The target is the bacterial minor curlin subunit, with the sequence: MGQVGTDNSARVRQEGSKLLSVISQEGGNNRAKVDQAGNYNFAYIEQTGNANDASISQSAYGNSAAIIQKGSGNKANITQYGTQKTAVVVQKQSHMAIRVTQR

The starting binder is a nanobody, numbered sequentially along its chain: QVQLVESGGGLVQAGGSLRLSCAASGFTINAYFAHWYRQAPGKEREWVAAIITRIGETHYADSVKGRFTISRDNAKNTVYLQMNSLKPEDTAVYYCNVAAPVGGYIGSAYWGQGTQVTVSS

Predicted complex (target, then binder):
């Protein structure tokens, strides 16, 4: 995990095998959480700016999720319950919110 | 229309090398994930390698680490798999899978048709 700035937070919890998470935070007060269970799940969070909130939750296997936030006050949540699901969220403005759930 | 086309497979002797290509059309691979998977006859599909194409960070399955290199050329919209020191165990159909936003900020995974790699002893 790479962090540049102040008061950024990141949490990664992995229960399984062949799980990859990469979190990159630049700016201040960004929050990132990755919860991965199962196998072959890949998560990427990139936050540039301030007060962005990103959460990825993956289970089963073969899921890929990315959240890219380039602004302030953005919120994104990706939850993947199925297998071989893919979601990519890109927020390049401020105060945007989105939640993606894939079964 | 979105397409991924794998190429570069073939027959090669053990110890040899091959370079696979996965060319994308209908979207840009300035995407966030690209993967190579492989499937040998009678076996489950196996993850081989991943790249975060935006930043170039790479990851490999233990069975190929040190022998295979995944890369991308964003200008050519192509992902590559360089396979060195090939072993008969590497015989499989190789598939690329690319996750990218298409036409916006929410995207999907796309799969290619696969390319056969056969490594003889």

All structures and outcomes here are computed predictions, without laboratory measurement.

When the first candidate changes the binder's histidine 59 to phenylalanine and serine 108 to threonine, predicted affinity holds. In CDR2, Phe59 keeps the histidine's contact with target Leu20 and adds target Phe42, while position 108 in CDR3 makes no lasting contact in either form. The extra hydrophobic contact brings no evident gain, and the starting design remains the parent sequence.

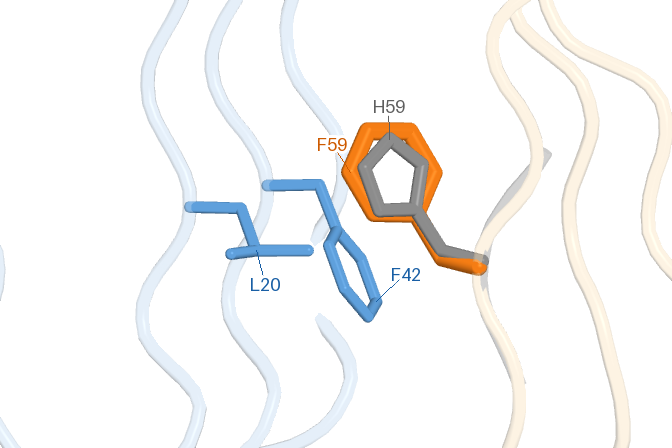
Histidine 59 to phenylalanine beside target Leu20 and Phe42, with the old binder overlaid on the new pose, the old side chain gray, the new orange and the target blue. These views use one predicted model apiece and draw its polar contacts as dashes; the text counts only contacts that most of the models share.

Changing isoleucine 52 to leucine in CDR2 likely makes the binder neither tighter nor looser. The side chain leaves target Tyr44 for Leu20 and Val22, and binder Arg54 gains a hydrogen bond to that tyrosine. One set of contacts seems to compensate for the other, and Ile52 stays.

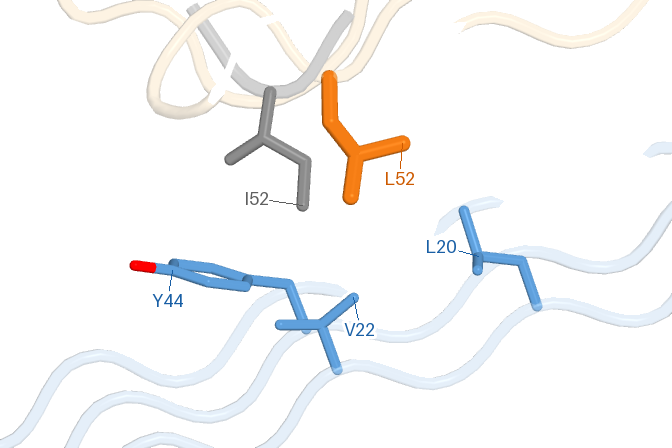
Isoleucine 52 to leucine, with target Leu20, Val22 and Tyr44.

The candidate with isoleucine 55 to valine and glycine 107 to phenylalanine is predicted to perform on a par with the parent sequence. The shorter Val55 gives up target Tyr44 and only grazes Val22. Phe107 packs against target Val88 and Val90 and forms a backbone hydrogen bond with Val88, which the glycine only brushed, but binder Ala99 loses target Thr86. Gains and losses may cancel, and neither substitution is kept.

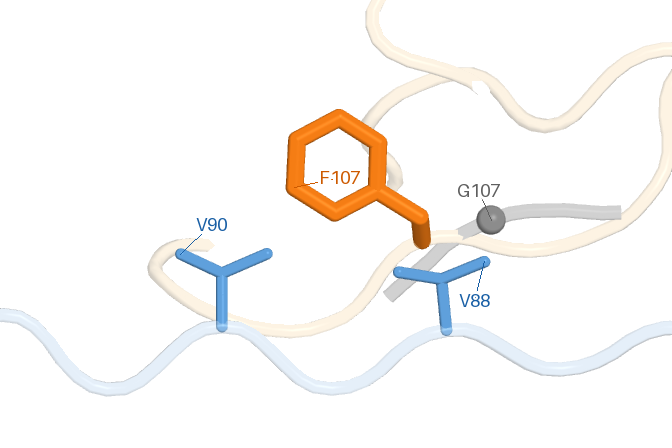
Glycine 107 to phenylalanine, with target Val88 and Val90.

The variant with proline 101 to valine and tyrosine 105 to asparagine, both in CDR3, is predicted to bind better. Where the proline skimmed target Val88, Val101 rests on both Val88 and Val90. Asn105 retains the backbone hydrogen bond to target Val90, adds another to that residue's backbone, and contacts target Met96 and Ile98. Binder Arg45 also gains a hydrogen bond to target Gln84. Either nonpolar packing or firmer attachment to the strand could be responsible, and both substitutions enter the parent sequence.

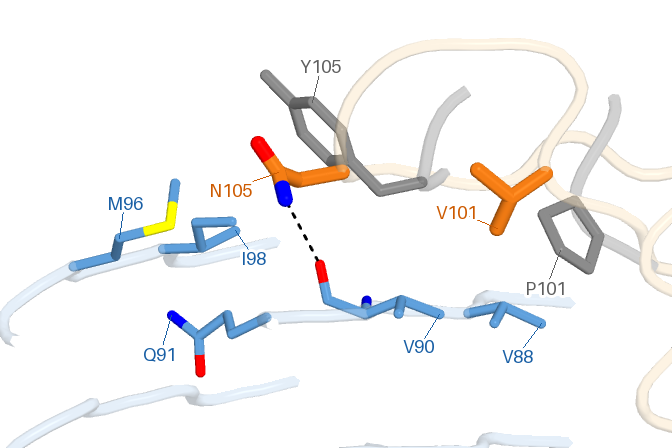
Tyrosine 105 to asparagine and proline 101 to valine, with target Val88, Val90, Gln91, Met96 and Ile98.

The modelled effect of tyrosine 32 to arginine with isoleucine 106 to arginine is to reduce binding sharply. In the parent sequence, Tyr32 of CDR1 covers target Ile68, Val88 and Val90, and Ile106 of CDR3 lies against target Ile98 and Val100. The candidate has no reliable pose, plausibly because both hydrophobic patches now face a charge, and it is discarded.

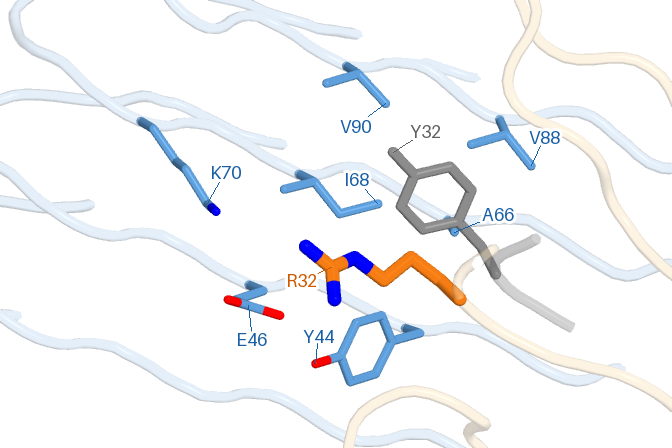
Tyrosine 32 to arginine, with target residues including Ile68, Val88 and Val90.

With tyrosine 32 to lysine and alanine 109 to glycine installed, the binder is expected to be far inferior. The pair removes the ring from the same target patch and the CDR3 methyl group that meets target Thr86. No dependable pose emerges to separate their effects, and the parent sequence stands.

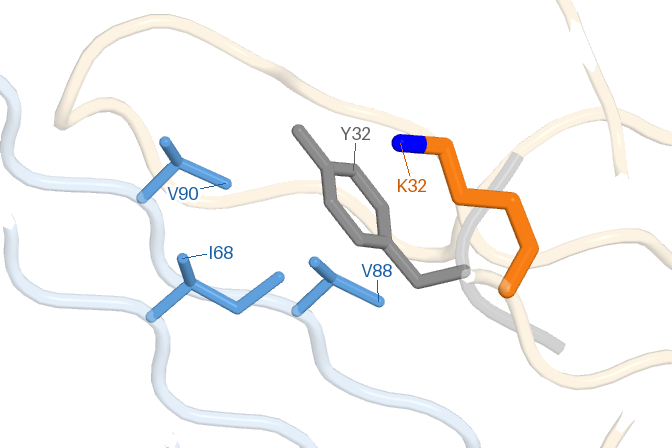
Tyrosine 32 to lysine, with target Ile68, Val88 and Val90.

When alanine 99 to glycine and alanine 109 to glycine are combined in CDR3, predicted affinity rises. Position 99 still only grazes target Thr86 and Val88, and position 109 now touches Thr86 lightly. Binder His35 and Arg54 gain packing on target Phe42 and Glu46 respectively, while binder Phe33 loses target Ala65, and binder Tyr37 and Arg45 lose contacts with target Gln84. These contacts do not clearly explain the gain, though smaller residues may let the loop settle. Both glycines are carried forward, and suspicion for the previous loss shifts to the lysine.

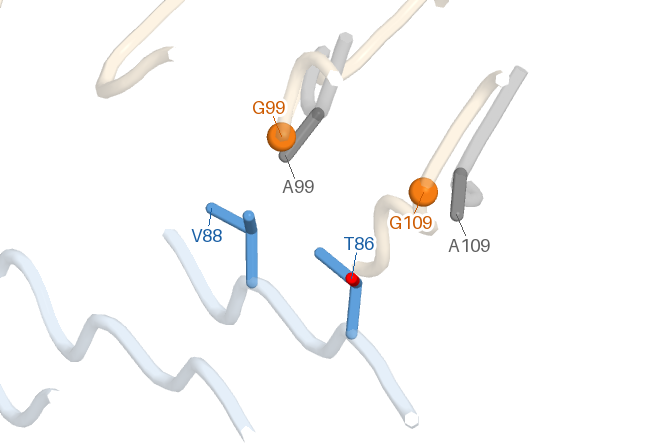
Alanine 99 to glycine and alanine 109 to glycine, with target Thr86 and Val88.

Changing asparagine 97 to histidine in CDR3 likely makes the binder tighter. The asparagine scarcely reaches target Thr86, whereas the histidine both packs against it and hydrogen bonds to it. An imidazole ring appears well suited to a threonine, which offers a methyl and a hydroxyl group. This substitution earns the credit alone and joins the parent sequence.

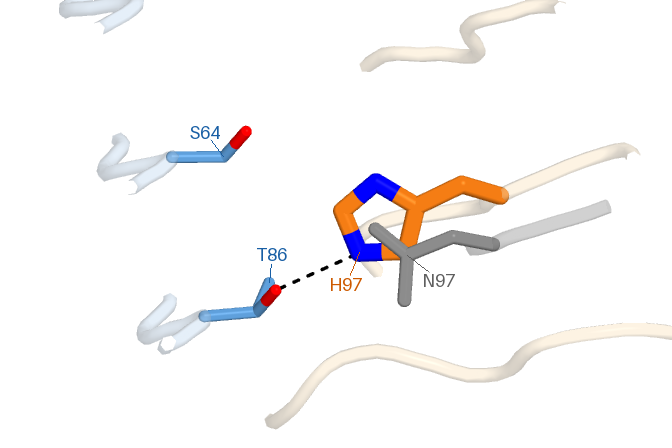
Asparagine 97 to histidine, with target Ser64 and Thr86.

The candidate with only tyrosine 32 to lysine is predicted to perform far worse than the parent sequence. Losing the ring over target Ile68, Val88 and Val90 again leaves no trustworthy pose, so this substitution suffices to cause the loss. A flexible, charged chain is probably a poor cover for three aliphatic residues, and Tyr32 stays.

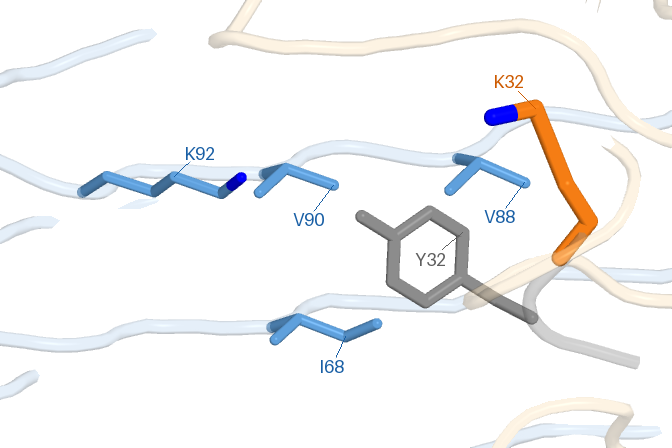
Tyrosine 32 to lysine, with target Ile68, Val88, Val90 and Lys92.

The variant with alanine 50 to valine and isoleucine 55 to leucine, both in CDR2, is predicted to bind better. Val50 reaches target Phe42, where the alanine had no stable contact. Leu55 packs against target Ser24 and Tyr44, replacing the isoleucine's faint contacts with Val22 and Tyr44, although binder Phe33 loses target Thr86. Both substitutions seem to fill space beside the target's aromatic rings, and they are adopted together.

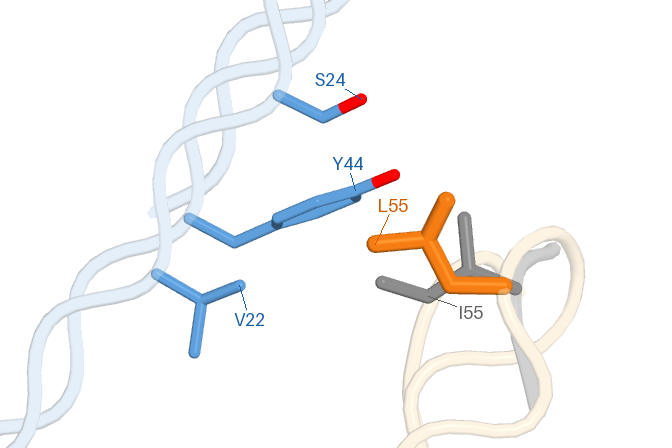
Isoleucine 55 to leucine, with target Val22, Ser24 and Tyr44.

The computed effect of leucine 55 to methionine with isoleucine 106 to tryptophan is to reduce binding greatly. Met55 abandons target Ser24 and Tyr44 and merely brushes Val22. Trp106 adds target Ala87 and Val89 to Ile98 and Val100, but binder Asn105 loses target Ile98 and one hydrogen bond to Val90. Binder Arg54 also approaches the like charge of target Lys70. The larger ring apparently cannot offset these costs, and may cause some, so the candidate is dropped.

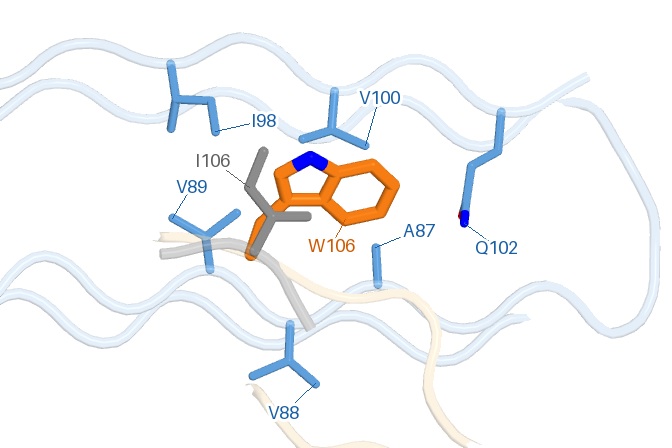
Isoleucine 106 to tryptophan, with target residues including Ala87, Val89, Ile98 and Val100.

With valine 50 to phenylalanine and arginine 54 to tyrosine installed, the binder is expected to be much inferior. Arg54 of CDR2 forms a salt bridge with target Glu46, which tyrosine cannot reproduce, and a hydrogen bond to target Ser24. A ring at position 50 may also crowd target Phe42, which the valine already touches. The pose is too uncertain to check either explanation, and neither substitution is retained.

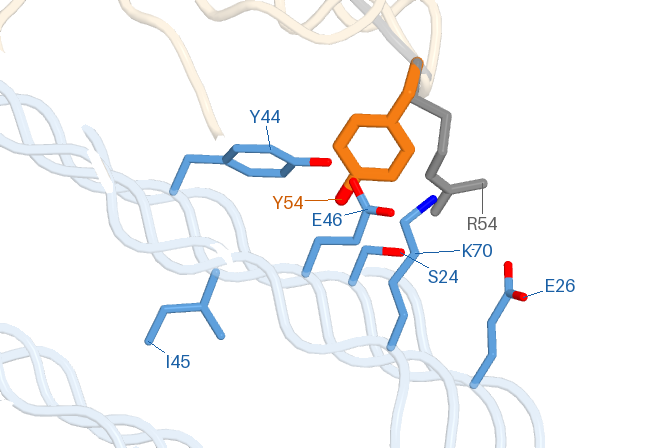
Arginine 54 to tyrosine, overlaid on the parent sequence's pose, with target residues including Ser24, Tyr44 and Glu46.

When phenylalanine 33 to arginine and glycine 99 to arginine are introduced, predicted affinity falls steeply. Phe33 of CDR1 lies on target Phe42, Ser64 and Ala66, and Gly99 sits near target Thr86 and Val88. These uncharged surfaces probably accommodate long cationic chains poorly. The candidate cannot be placed with confidence and is set aside.

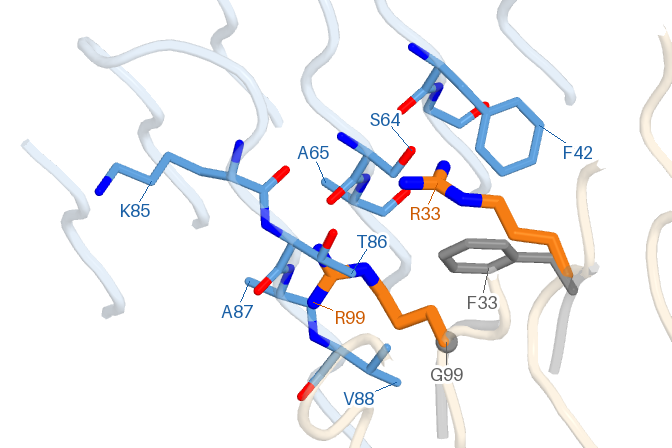
Phenylalanine 33 to arginine and glycine 99 to arginine, overlaid on the parent sequence's pose, with target residues including Phe42, Ser64, Thr86 and Val88.

Changing arginine 54 to phenylalanine and asparagine 105 to phenylalanine likely makes the binder much looser. Neither ring can supply side-chain hydrogen bonds, whereas the original residues bond to target Ser24, Glu46 and Val90. No reliable pose results, and the parent sequence is unchanged. Since the starting design tolerates tyrosine at 105, the lost arginine is the likelier cause, though it is not isolated.

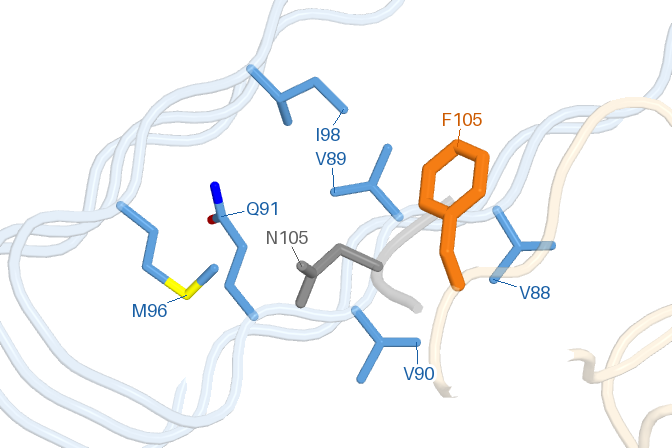
Asparagine 105 to phenylalanine, with target residues including Val90, Met96 and Ile98.

The candidate with glycine 99 to phenylalanine and glycine 109 to glutamine is predicted to perform far worse than the parent sequence. Both glycines lie close to target Thr86, where larger side chains may lack room. Without a credible pose this remains an inference, and the glycines stay.

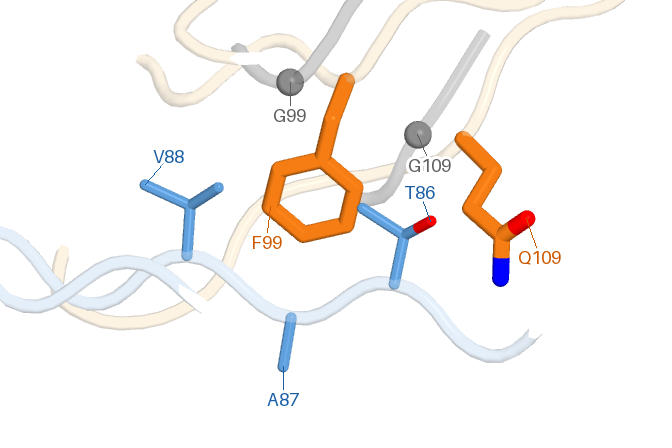
Glycine 99 to phenylalanine and glycine 109 to glutamine, with target Thr86, Ala87 and Val88.

The variant with leucine 55 to isoleucine and glycine 109 to serine is predicted to bind much worse. Ile55 trades packing on target Ser24 and Tyr44 for glancing contact with Val22 and Tyr44. Ser109 packs against target Thr86 and binder Phe33 gains target Val88, but binder Asn105 loses a hydrogen bond to target Val90 and binder Ile106 loses target Val100. CDR3 may have shifted, although these modest changes hardly explain so large a fall. The candidate is not kept.

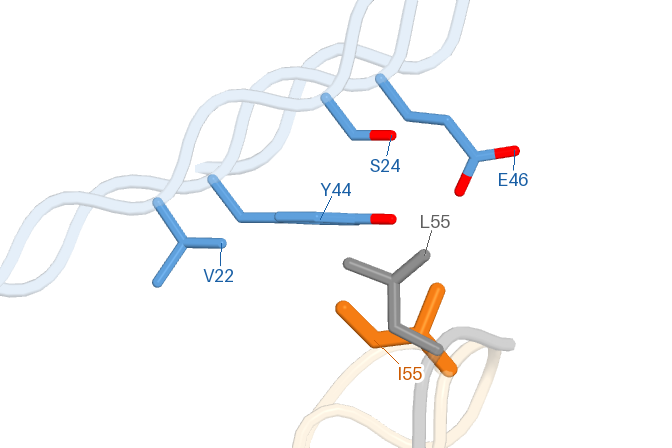
Leucine 55 to isoleucine, with target Val22, Ser24, Tyr44 and Glu46.

The modelled effect of tyrosine 32 to tryptophan with glycine 99 to tyrosine is to reduce binding severely. Both add bulk near target Val88, which Tyr32 already covers, and the pose becomes uncertain. Crowding is plausible, but tryptophan cannot be judged separately, and both substitutions are rejected.

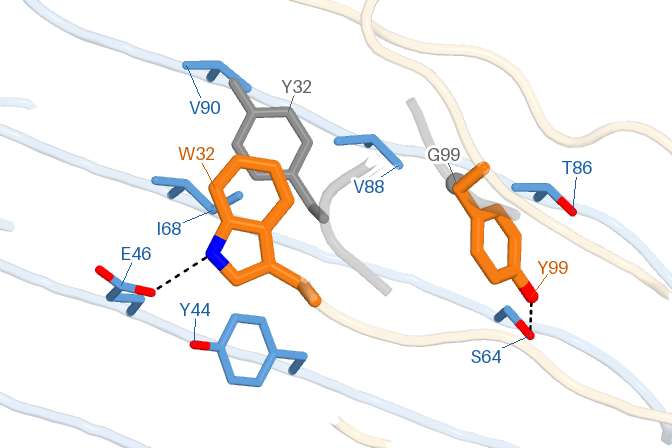
Tyrosine 32 to tryptophan and glycine 99 to tyrosine, with target residues including Ile68, Thr86, Val88 and Val90.

The best design is therefore the last parent sequence, carrying Val50, Leu55, His97, Gly99, Val101, Asn105 and Gly109. It has a confidently modelled interface and is predicted to bind far better than the starting design.

Its sequence is: QVQLVESGGGLVQAGGSLRLSCAASGFTINAYFAHWYRQAPGKEREWVAVIITRLGETHYADSVKGRFTISRDNAKNTVYLQMNSLKPEDTAVYYCHVGAVVGGNIGSGYWGQGTQVTVSS

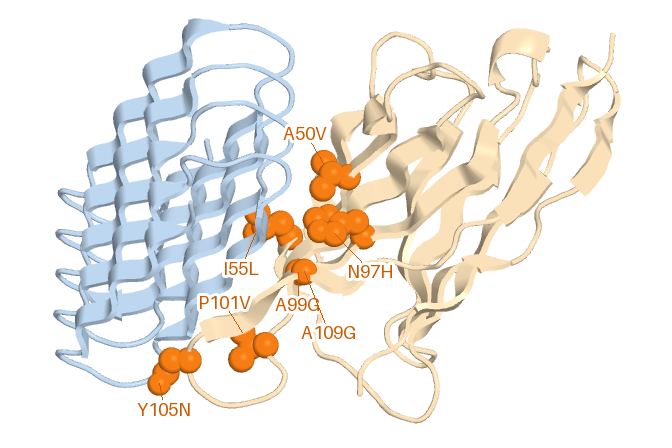
The final complex, with the target pale blue, the binder pale orange and the substituted side chains as orange spheres.

The predictions favor a binder that covers this target's exposed strands with well-fitted, largely nonpolar side chains. These are Tyr32 and Val101 over the target's Ile68, Val88 and Val90 patch, Phe33 and Val50 at target Phe42, Ile52 and Leu55 at target Tyr44, and Ile106 at target Ile98 and Val100. Polar groups are favored where they have partners: binder Arg54 with target Glu46 and Ser24, His35 with target Ser64, His97 with target Thr86, and Asn105 and the Gly107 backbone with the target backbone at Val90 and Val88. Glycine is preferred at binder positions 99 and 109. The changes to avoid are charge on the hydrophobic patches, most clearly at position 32, and, on evidence from paired substitutions, loss of Arg54 or added bulk at 99, 106 and 109.